# A nanobody against the helical surface of Cmr5

A tyrosine on the last helix of the target, the CRISPR type III-B/RAMP module-associated protein Cmr5, marked the site studied here. The binder was a 117-residue nanobody, numbered sequentially along its chain rather than by an antibody scheme. All structures and binding effects below were computed, not measured.

Target sequence: MNLEYEAAKTAHYIVKECEQGGISSREVENVITKTLGVLQENGIYGCIIYLYSLSDDKESNNIIISKLLQMLKLLGVETPVNVNDYENVLKFIIDNVCNDLEKLLMLKQLWEQTLVYARYASKARK

Starting binder: QVQLVESGGGLVQPGGSLRLSCAASRSISSGYVLGWYRQAPGKERESVASHLSKGGTFYADSVKGRFTISRDNAKNTVYLQMNSLKPEDTAVYYCTTFDLSRDRISWGQGTQVTVSS

The two are predicted to dock like this:
């Protein structure tokens, strides 16, 4: 299974799309670092809340959550239908990922690896 | 910090080949992402190729199928084989290492590649 490749690919496009949207490499690195910390401390659920809870509604957060949710397909899980409604996304994750410990642990590891590689990619563009 | 020294750059005609080398000052056998970046005049630095920590590789779309990253752990060296070179490949090429355990990136000083008829 090419999960390392998929994590690296997703990380590359997160940083590239943020840069194309005019978001500085420093800002991208900061958001990725905070997201990774929240994921490690609070898990998938906390990570989603963090990315949606921002009062400043930064485009980088939207790019990150969109790309991370697209990775659900790698686990045989459809992506959420209404990604603009964070309560819908949370319910979807509870119903389709959190009910399966193996999927939950795999998704957390996949997202962690993606964010580590994204931090590398953002540091490399400074 | 890992010290990196690139070599193998030069002038080549379109369609030609070059092999870049990057010698590392210490072991890079595990726990590192190895990479090549390039920067053309007046442009931002961009990723070219990466050798991932568990053995996978990743390439920018513009070089996929033409460039190959590889490593020789015994020599602490990473390579970039560049085939079917195009004028748009003209740039300074930089070697990088990313130490996953220390969250630290190291850069070489760069080697010039020029593709011109």
């Amino acid at each position: 299974m090419n999960l390392e490749y998929e994590a690296a690919k997703t990380a590359h496009y997160i940083v590239k799309e943020c840069e194309q949207g005019g978001i500085s490499s420093r800002e991208v690195e900061n958001v990725i670092t905070k997201t990774l910390g929240v994921l490690q401390e609070n898990g998938i659920y906390g990570c989603i809340i963090y990315l949606y809870s921002l009062s400043d509604d930064k485009e980088s957060n939207n790019i990150i959550i969109s790309k991370l949710l697209q990775m659900l397909k790698l686990l045989g899980v459809e992506t959420p239908v209404n990604v603009n409604d964070y309560e819908n996304v949370l319910k979807f994750i509870i119903d389709n990922v959190c009910n399966d410990l193996e999927k939950l642990l795999m998704l957390k590891q996949l997202w962690e690896q993606t964010l580590v590689y994204a931090r590398y990619a953002s540091k490399a563009r400074k | 910090q890992v010290q990196l020294v690139e070599s193998g750059g030069g002038l080549v005609q379109p369609g030609g080949s070059l092999r870049l080398s990057c010698a590392a000052s210490r072991s890079i056998s595990s726990g590192y992402v190895l990479g090549w970046y390039r920067q053309a005049p007046g442009k931002e630095r961009e990723s070219v190729a990466s050798h991932l920590s568990k053995g996978g590789t990743f390439y920018a779309d513009s070089v996929k199928g033409r460039f190959t990253i590889s490593r020789d752990n015994a020599k602490n060296t990473v390579y970039l084989q560049m085939n079917s070179l195009k004028p748009e490949d003209t740039a300074v090429y930089y070697c990088t290492t990313f130490d996953l355990s220390r969250d630290r990136i190291s850069w070489g000083q760069g080697t010039q590649v020029t593709v011109s008829s």

That tyrosine, target Y120, initially met binder V33 in CDR1 and T96, F98 and I105 in CDR3. CDR2 lay against the target's first helix, around E4. Each step tested one binder substitution against the reference, meaning the best design up to that point.

## The CDR2 and CDR3 contacts

The G56->S variant was predicted to bind far more tightly than the starting design. In CDR2, glycine had offered only a backbone hydrogen bond to target E4. Serine kept it, added hydrogen bonds to target N2 and E4, and rested against E4 and Y5, while binder F58 also reached Y5. A small hydroxyl probably suited this polar end of the helix. The variant became the reference.

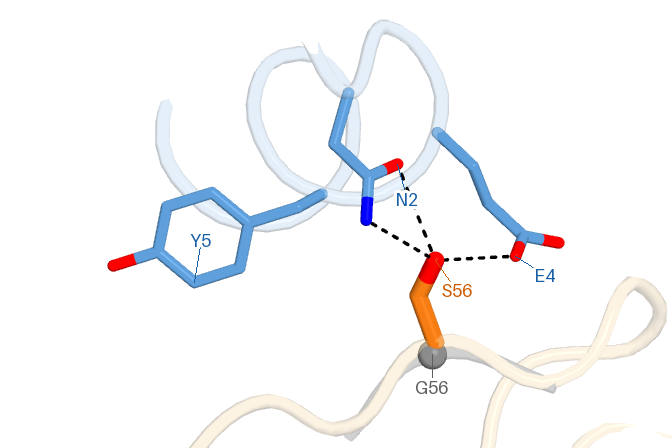
G56->S beside target N2, E4 and Y5, with the old side chain in gray, the new one in orange and target residues in blue. The close-ups each come from a single predicted structure, whose polar contacts are dashed; the description keeps to bonds found in a majority of the models.

According to the structural model, L100->Y in CDR3 decreased binding. Leucine had grazed target V116 and Y117, whereas tyrosine lay against V116 alone. The contacts did not clearly explain the loss, although the ring may have been too bulky. Leucine was retained.

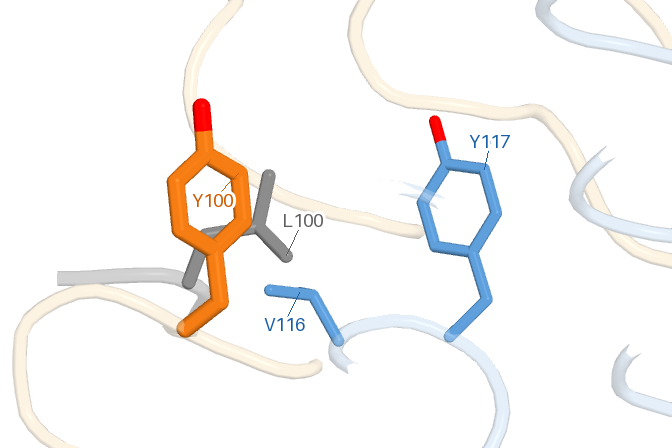
L100->Y with target V116 and Y117.

Modelling I105->R gave severely impaired binding. This CDR3 isoleucine had covered target Y120 and A124, and the arginine variant could not be placed reliably. Putting a positive charge on a largely nonpolar patch near target K123 was a plausible cause. The substitution was discarded.

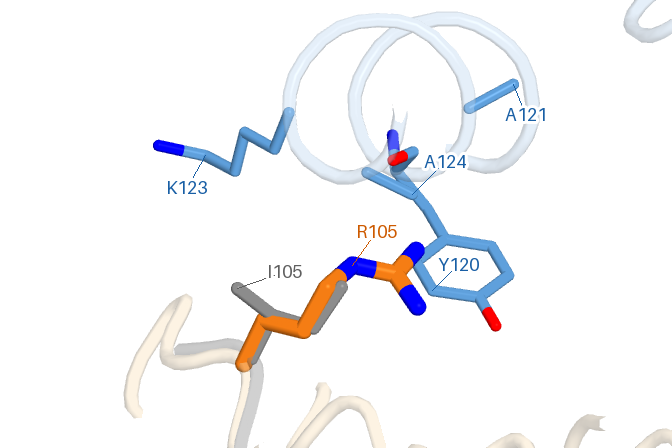
I105->R, laid onto the earlier design's pose, with target Y120, A121, K123 and A124.

## Around target E4 and Y117

K54->R presumably left the binder on par with the reference. Both basic residues leaned against target E4 and hydrogen-bonded to it through the backbone, so the exchange altered little, although binder S56 lost touch with target Y5. Lysine stayed.

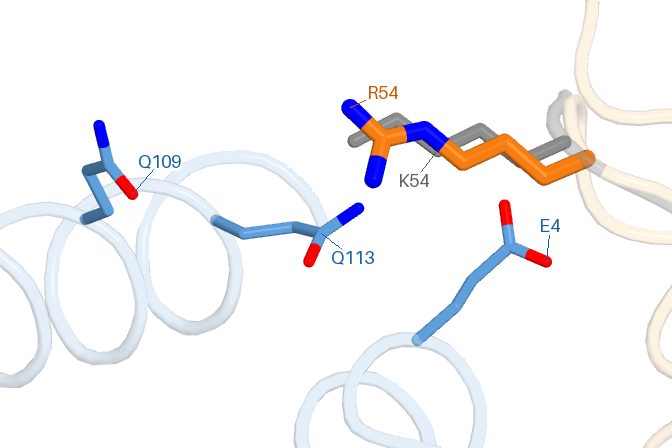
K54->R with target E4, Q109 and Q113.

The V33->W variant was expected to bind far less tightly than the reference. Valine had sat against target Y117 and Y120, and no dependable arrangement emerged with tryptophan. The indole probably needed more room than these tyrosines allowed, and valine was kept.

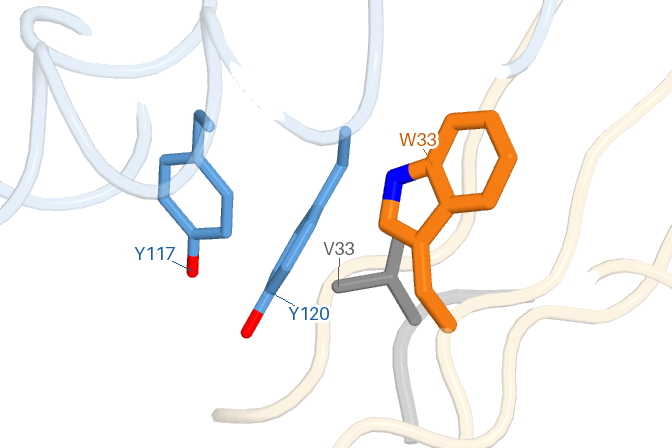
V33->W with target Y117 and Y120.

In the model, K54->G left binding essentially unaffected. Glycine gave up lysine's packing against target E4 but preserved the backbone hydrogen bond. Elsewhere, binder F98 gained contact with target K123, while binder S53 lost its backbone bond to E4 and S56 its contact with Y5. Together with the arginine result, this suggested that the side chain at position 54 mattered little. The reference was unchanged.

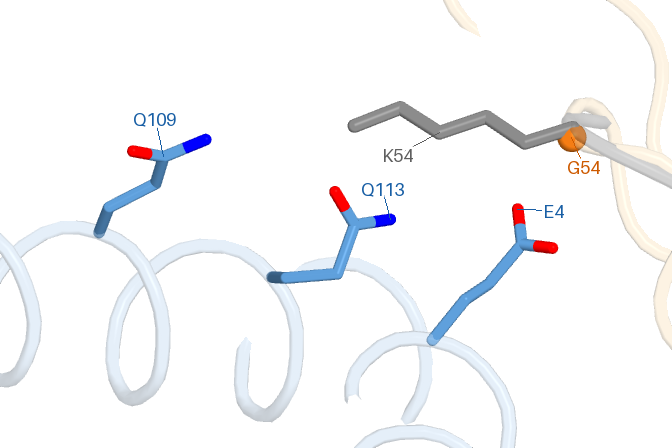
K54->G with target E4, Q109 and Q113.

The calculation for S53->L indicated improved binding. Serine had hydrogen-bonded to target E4 through both side chain and backbone. Leucine kept the backbone bond, formed another to target Y117 and settled against that tyrosine, although binder S56 lost contact with target Y5. Nonpolar cover for the ring apparently outweighed the missing hydroxyl. This variant, which also carried S56, became the reference.

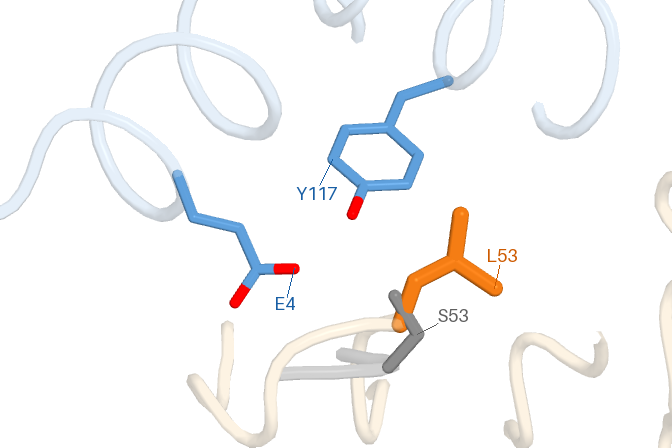
S53->L with target E4 and Y117.

## Around target Y120

F98->L presumably made the binder far inferior to the reference. Phenylalanine had lain against target Y120 and K123, but the position of the leucine variant remained uncertain. Hydrophobicity alone seemed insufficient, perhaps because a flat ring fitted these neighbours better than a branched chain. F98 was retained.

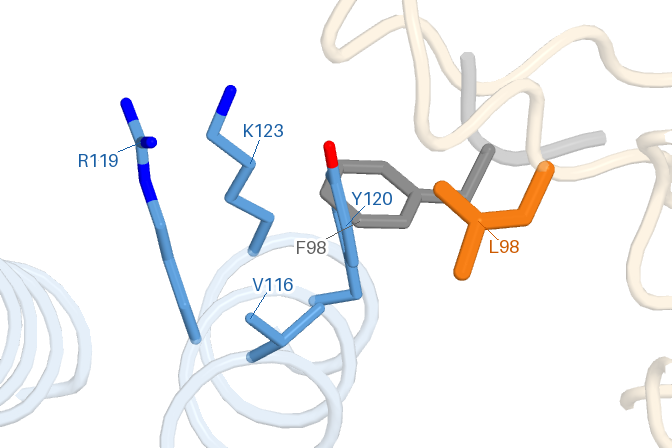
F98->L with target V116, R119, Y120 and K123.

The V33->H variant was predicted to bind much more weakly than the reference. Like valine, histidine contacted target Y117 and Y120. Binder G55 gained a backbone hydrogen bond to target E4, while binder D103 lost its packing against target R119. These shifts hardly explained so large a loss, but the histidine and tryptophan results both suggested a pocket suited to a small aliphatic group. Valine again stayed.

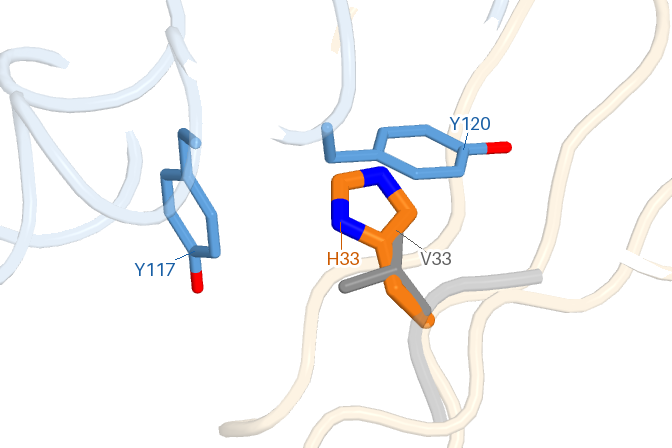
V33->H with target Y117 and Y120.

According to the model, D103->P sharply decreased binding. Despite the nearby negative charge of target E29, this CDR3 aspartate had formed salt bridges with target R119 and K123, packed against both, and made a backbone hydrogen bond to K123. The proline variant gave no trustworthy complex. Proline removes the charge and constrains the backbone, and either effect could have been responsible. It was not adopted.

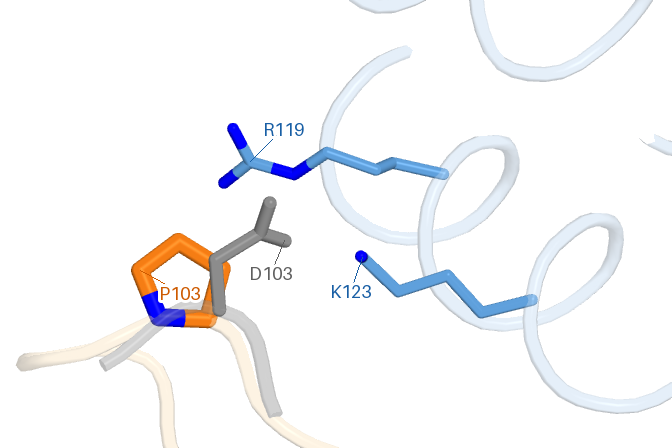
D103->P with target R119 and K123.

Modelling F98->T showed greatly impaired binding. Threonine still touched target Y120 but no longer reached K123. Binder L100 and D103 gained hydrogen bonds to Y120, and L100 also packed against it. However, binder V33 lost both target tyrosines, and L53 lost its backbone bond to target Y117. The phenyl ring may therefore have helped seat the neighbouring loops, and it was kept.

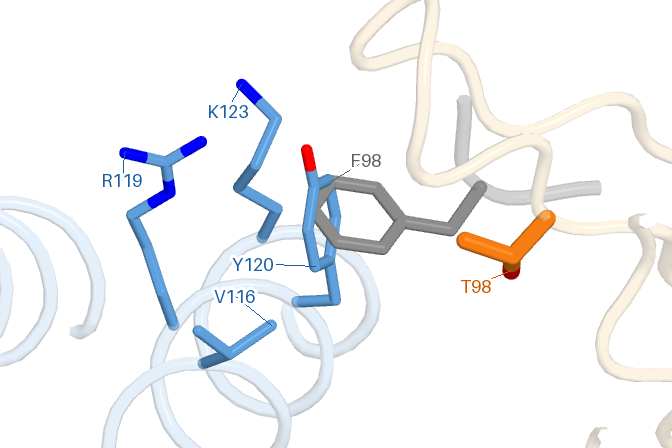
F98->T with target V116, R119, Y120 and K123.

G35->S in CDR1 presumably made the binder inferior to the reference. Glycine had only brushed target Y120, whereas serine pressed against it and formed a hydrogen bond. Meanwhile, binder framework residue R45 lost a hydrogen bond to the backbone of target K126. Even a small side chain may have crowded the tyrosine and shifted the binder. Glycine remained.

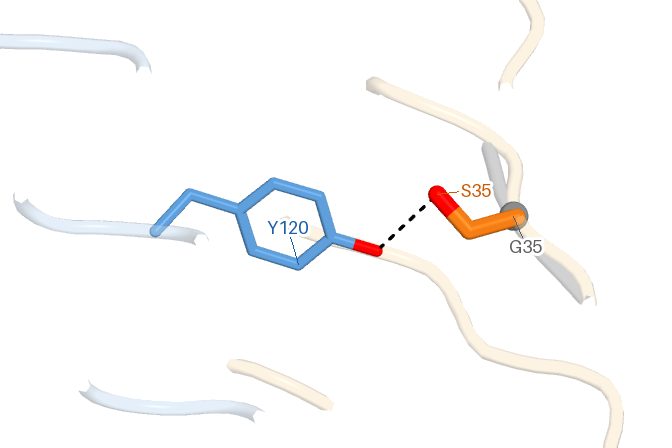
G35->S with target Y120.

## The CDR2 turn and the CDR3 surface

The G55->Y variant was computed to bind far less tightly than the reference. Both residues made only glancing contact with target E4, so the contacts did not account for the result. The CDR2 turn may have required a backbone shape that glycine adopts most easily. The substitution was dropped.

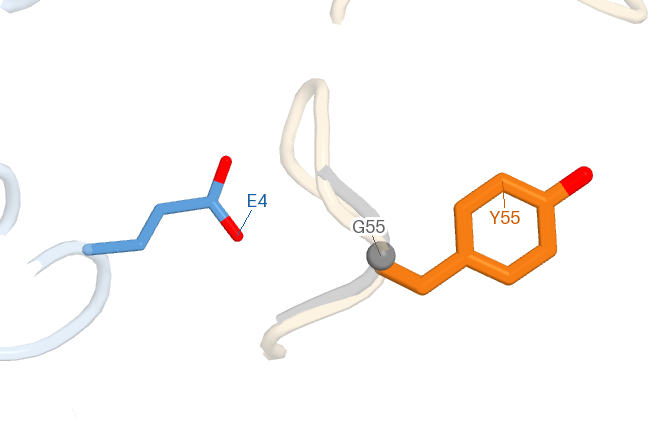
G55->Y with target E4.

In the structural model, L100->V increased binding. Leucine and valine both lay against target V116, and no new contact explained the gain. Since tyrosine had gone the other way, a compact side chain appeared to suit this position. The variant became the reference, retaining L53 and S56.

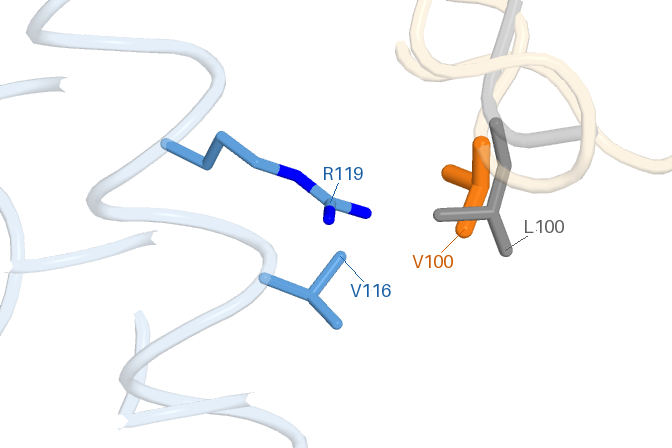
L100->V with target V116 and R119.

The calculation for I105->L indicated essentially unaltered binding. Both isomers covered target Y120, K123 and A124. Given the arginine result, this patch seemed to prefer a medium-sized aliphatic group, with little regard to its branching. Isoleucine was retained.

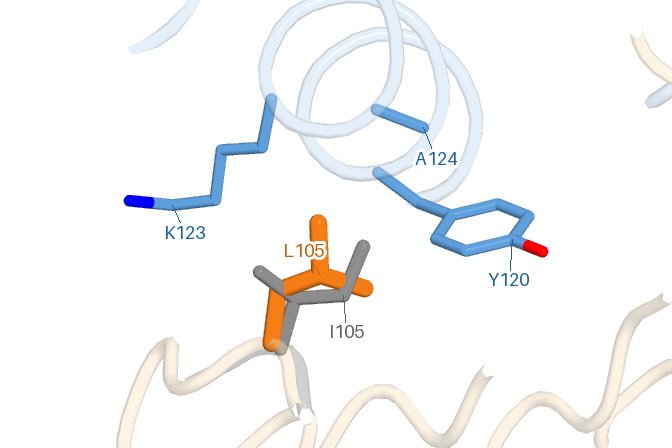
I105->L with target Y120, K123 and A124.

F98->H presumably left the binder inferior to the reference. Histidine kept phenylalanine's contact with target Y120 but lost that with K123. The predicted penalty was smaller than for leucine or threonine, suggesting that a smaller, more polar ring could partly replace the phenyl group. F98 stayed.

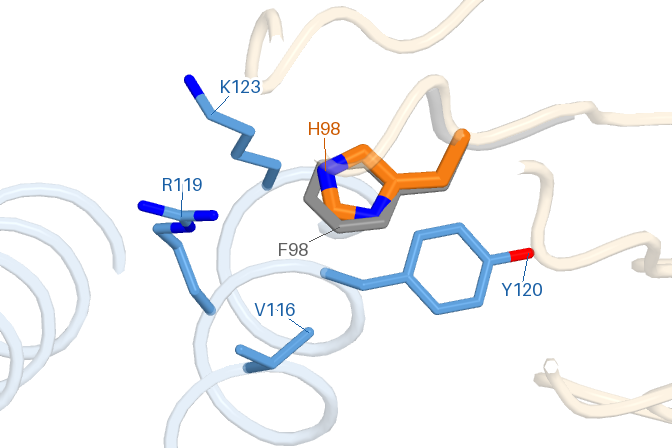
F98->H with target V116, R119, Y120 and K123.

## The complete interface

The best design combined G56->S, S53->L and L100->V. It was predicted to bind far better than the starting nanobody, and its interface was modelled with confidence.

Final binder: QVQLVESGGGLVQPGGSLRLSCAASRSISSGYVLGWYRQAPGKERESVASHLLKGSTFYADSVKGRFTISRDNAKNTVYLQMNSLKPEDTAVYYCTTFDVSRDRISWGQGTQVTVSS

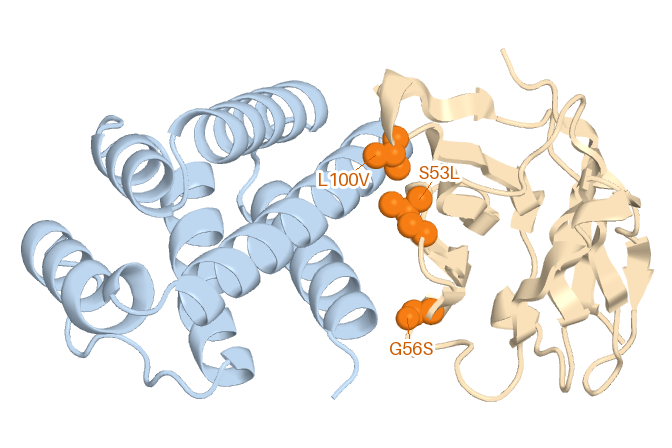
The whole final complex, with the target in pale blue, the binder in pale orange and side chains that differ from the start as orange spheres.

Against target Y117 and Y120, the predictions favored close nonpolar packing: a small valine at binder position 33, leucine at 53 and phenylalanine at 98, with glycine at 35 leaving room. They also favored compact valine at 100 against target V116, isoleucine or leucine at 105 over target Y120, K123 and A124, and aspartate at 103 facing target R119 and K123. Near target N2 and E4, they favored serine at binder position 56 and glycine at 55, while position 54 accepted lysine, arginine or glycine.

The predictions disfavored rings at binder positions 33, 55 and 100, arginine at 105, proline at 103 and every tested replacement of F98. An extra hydrogen bond, as with serine at 35, did not by itself ensure tighter predicted binding.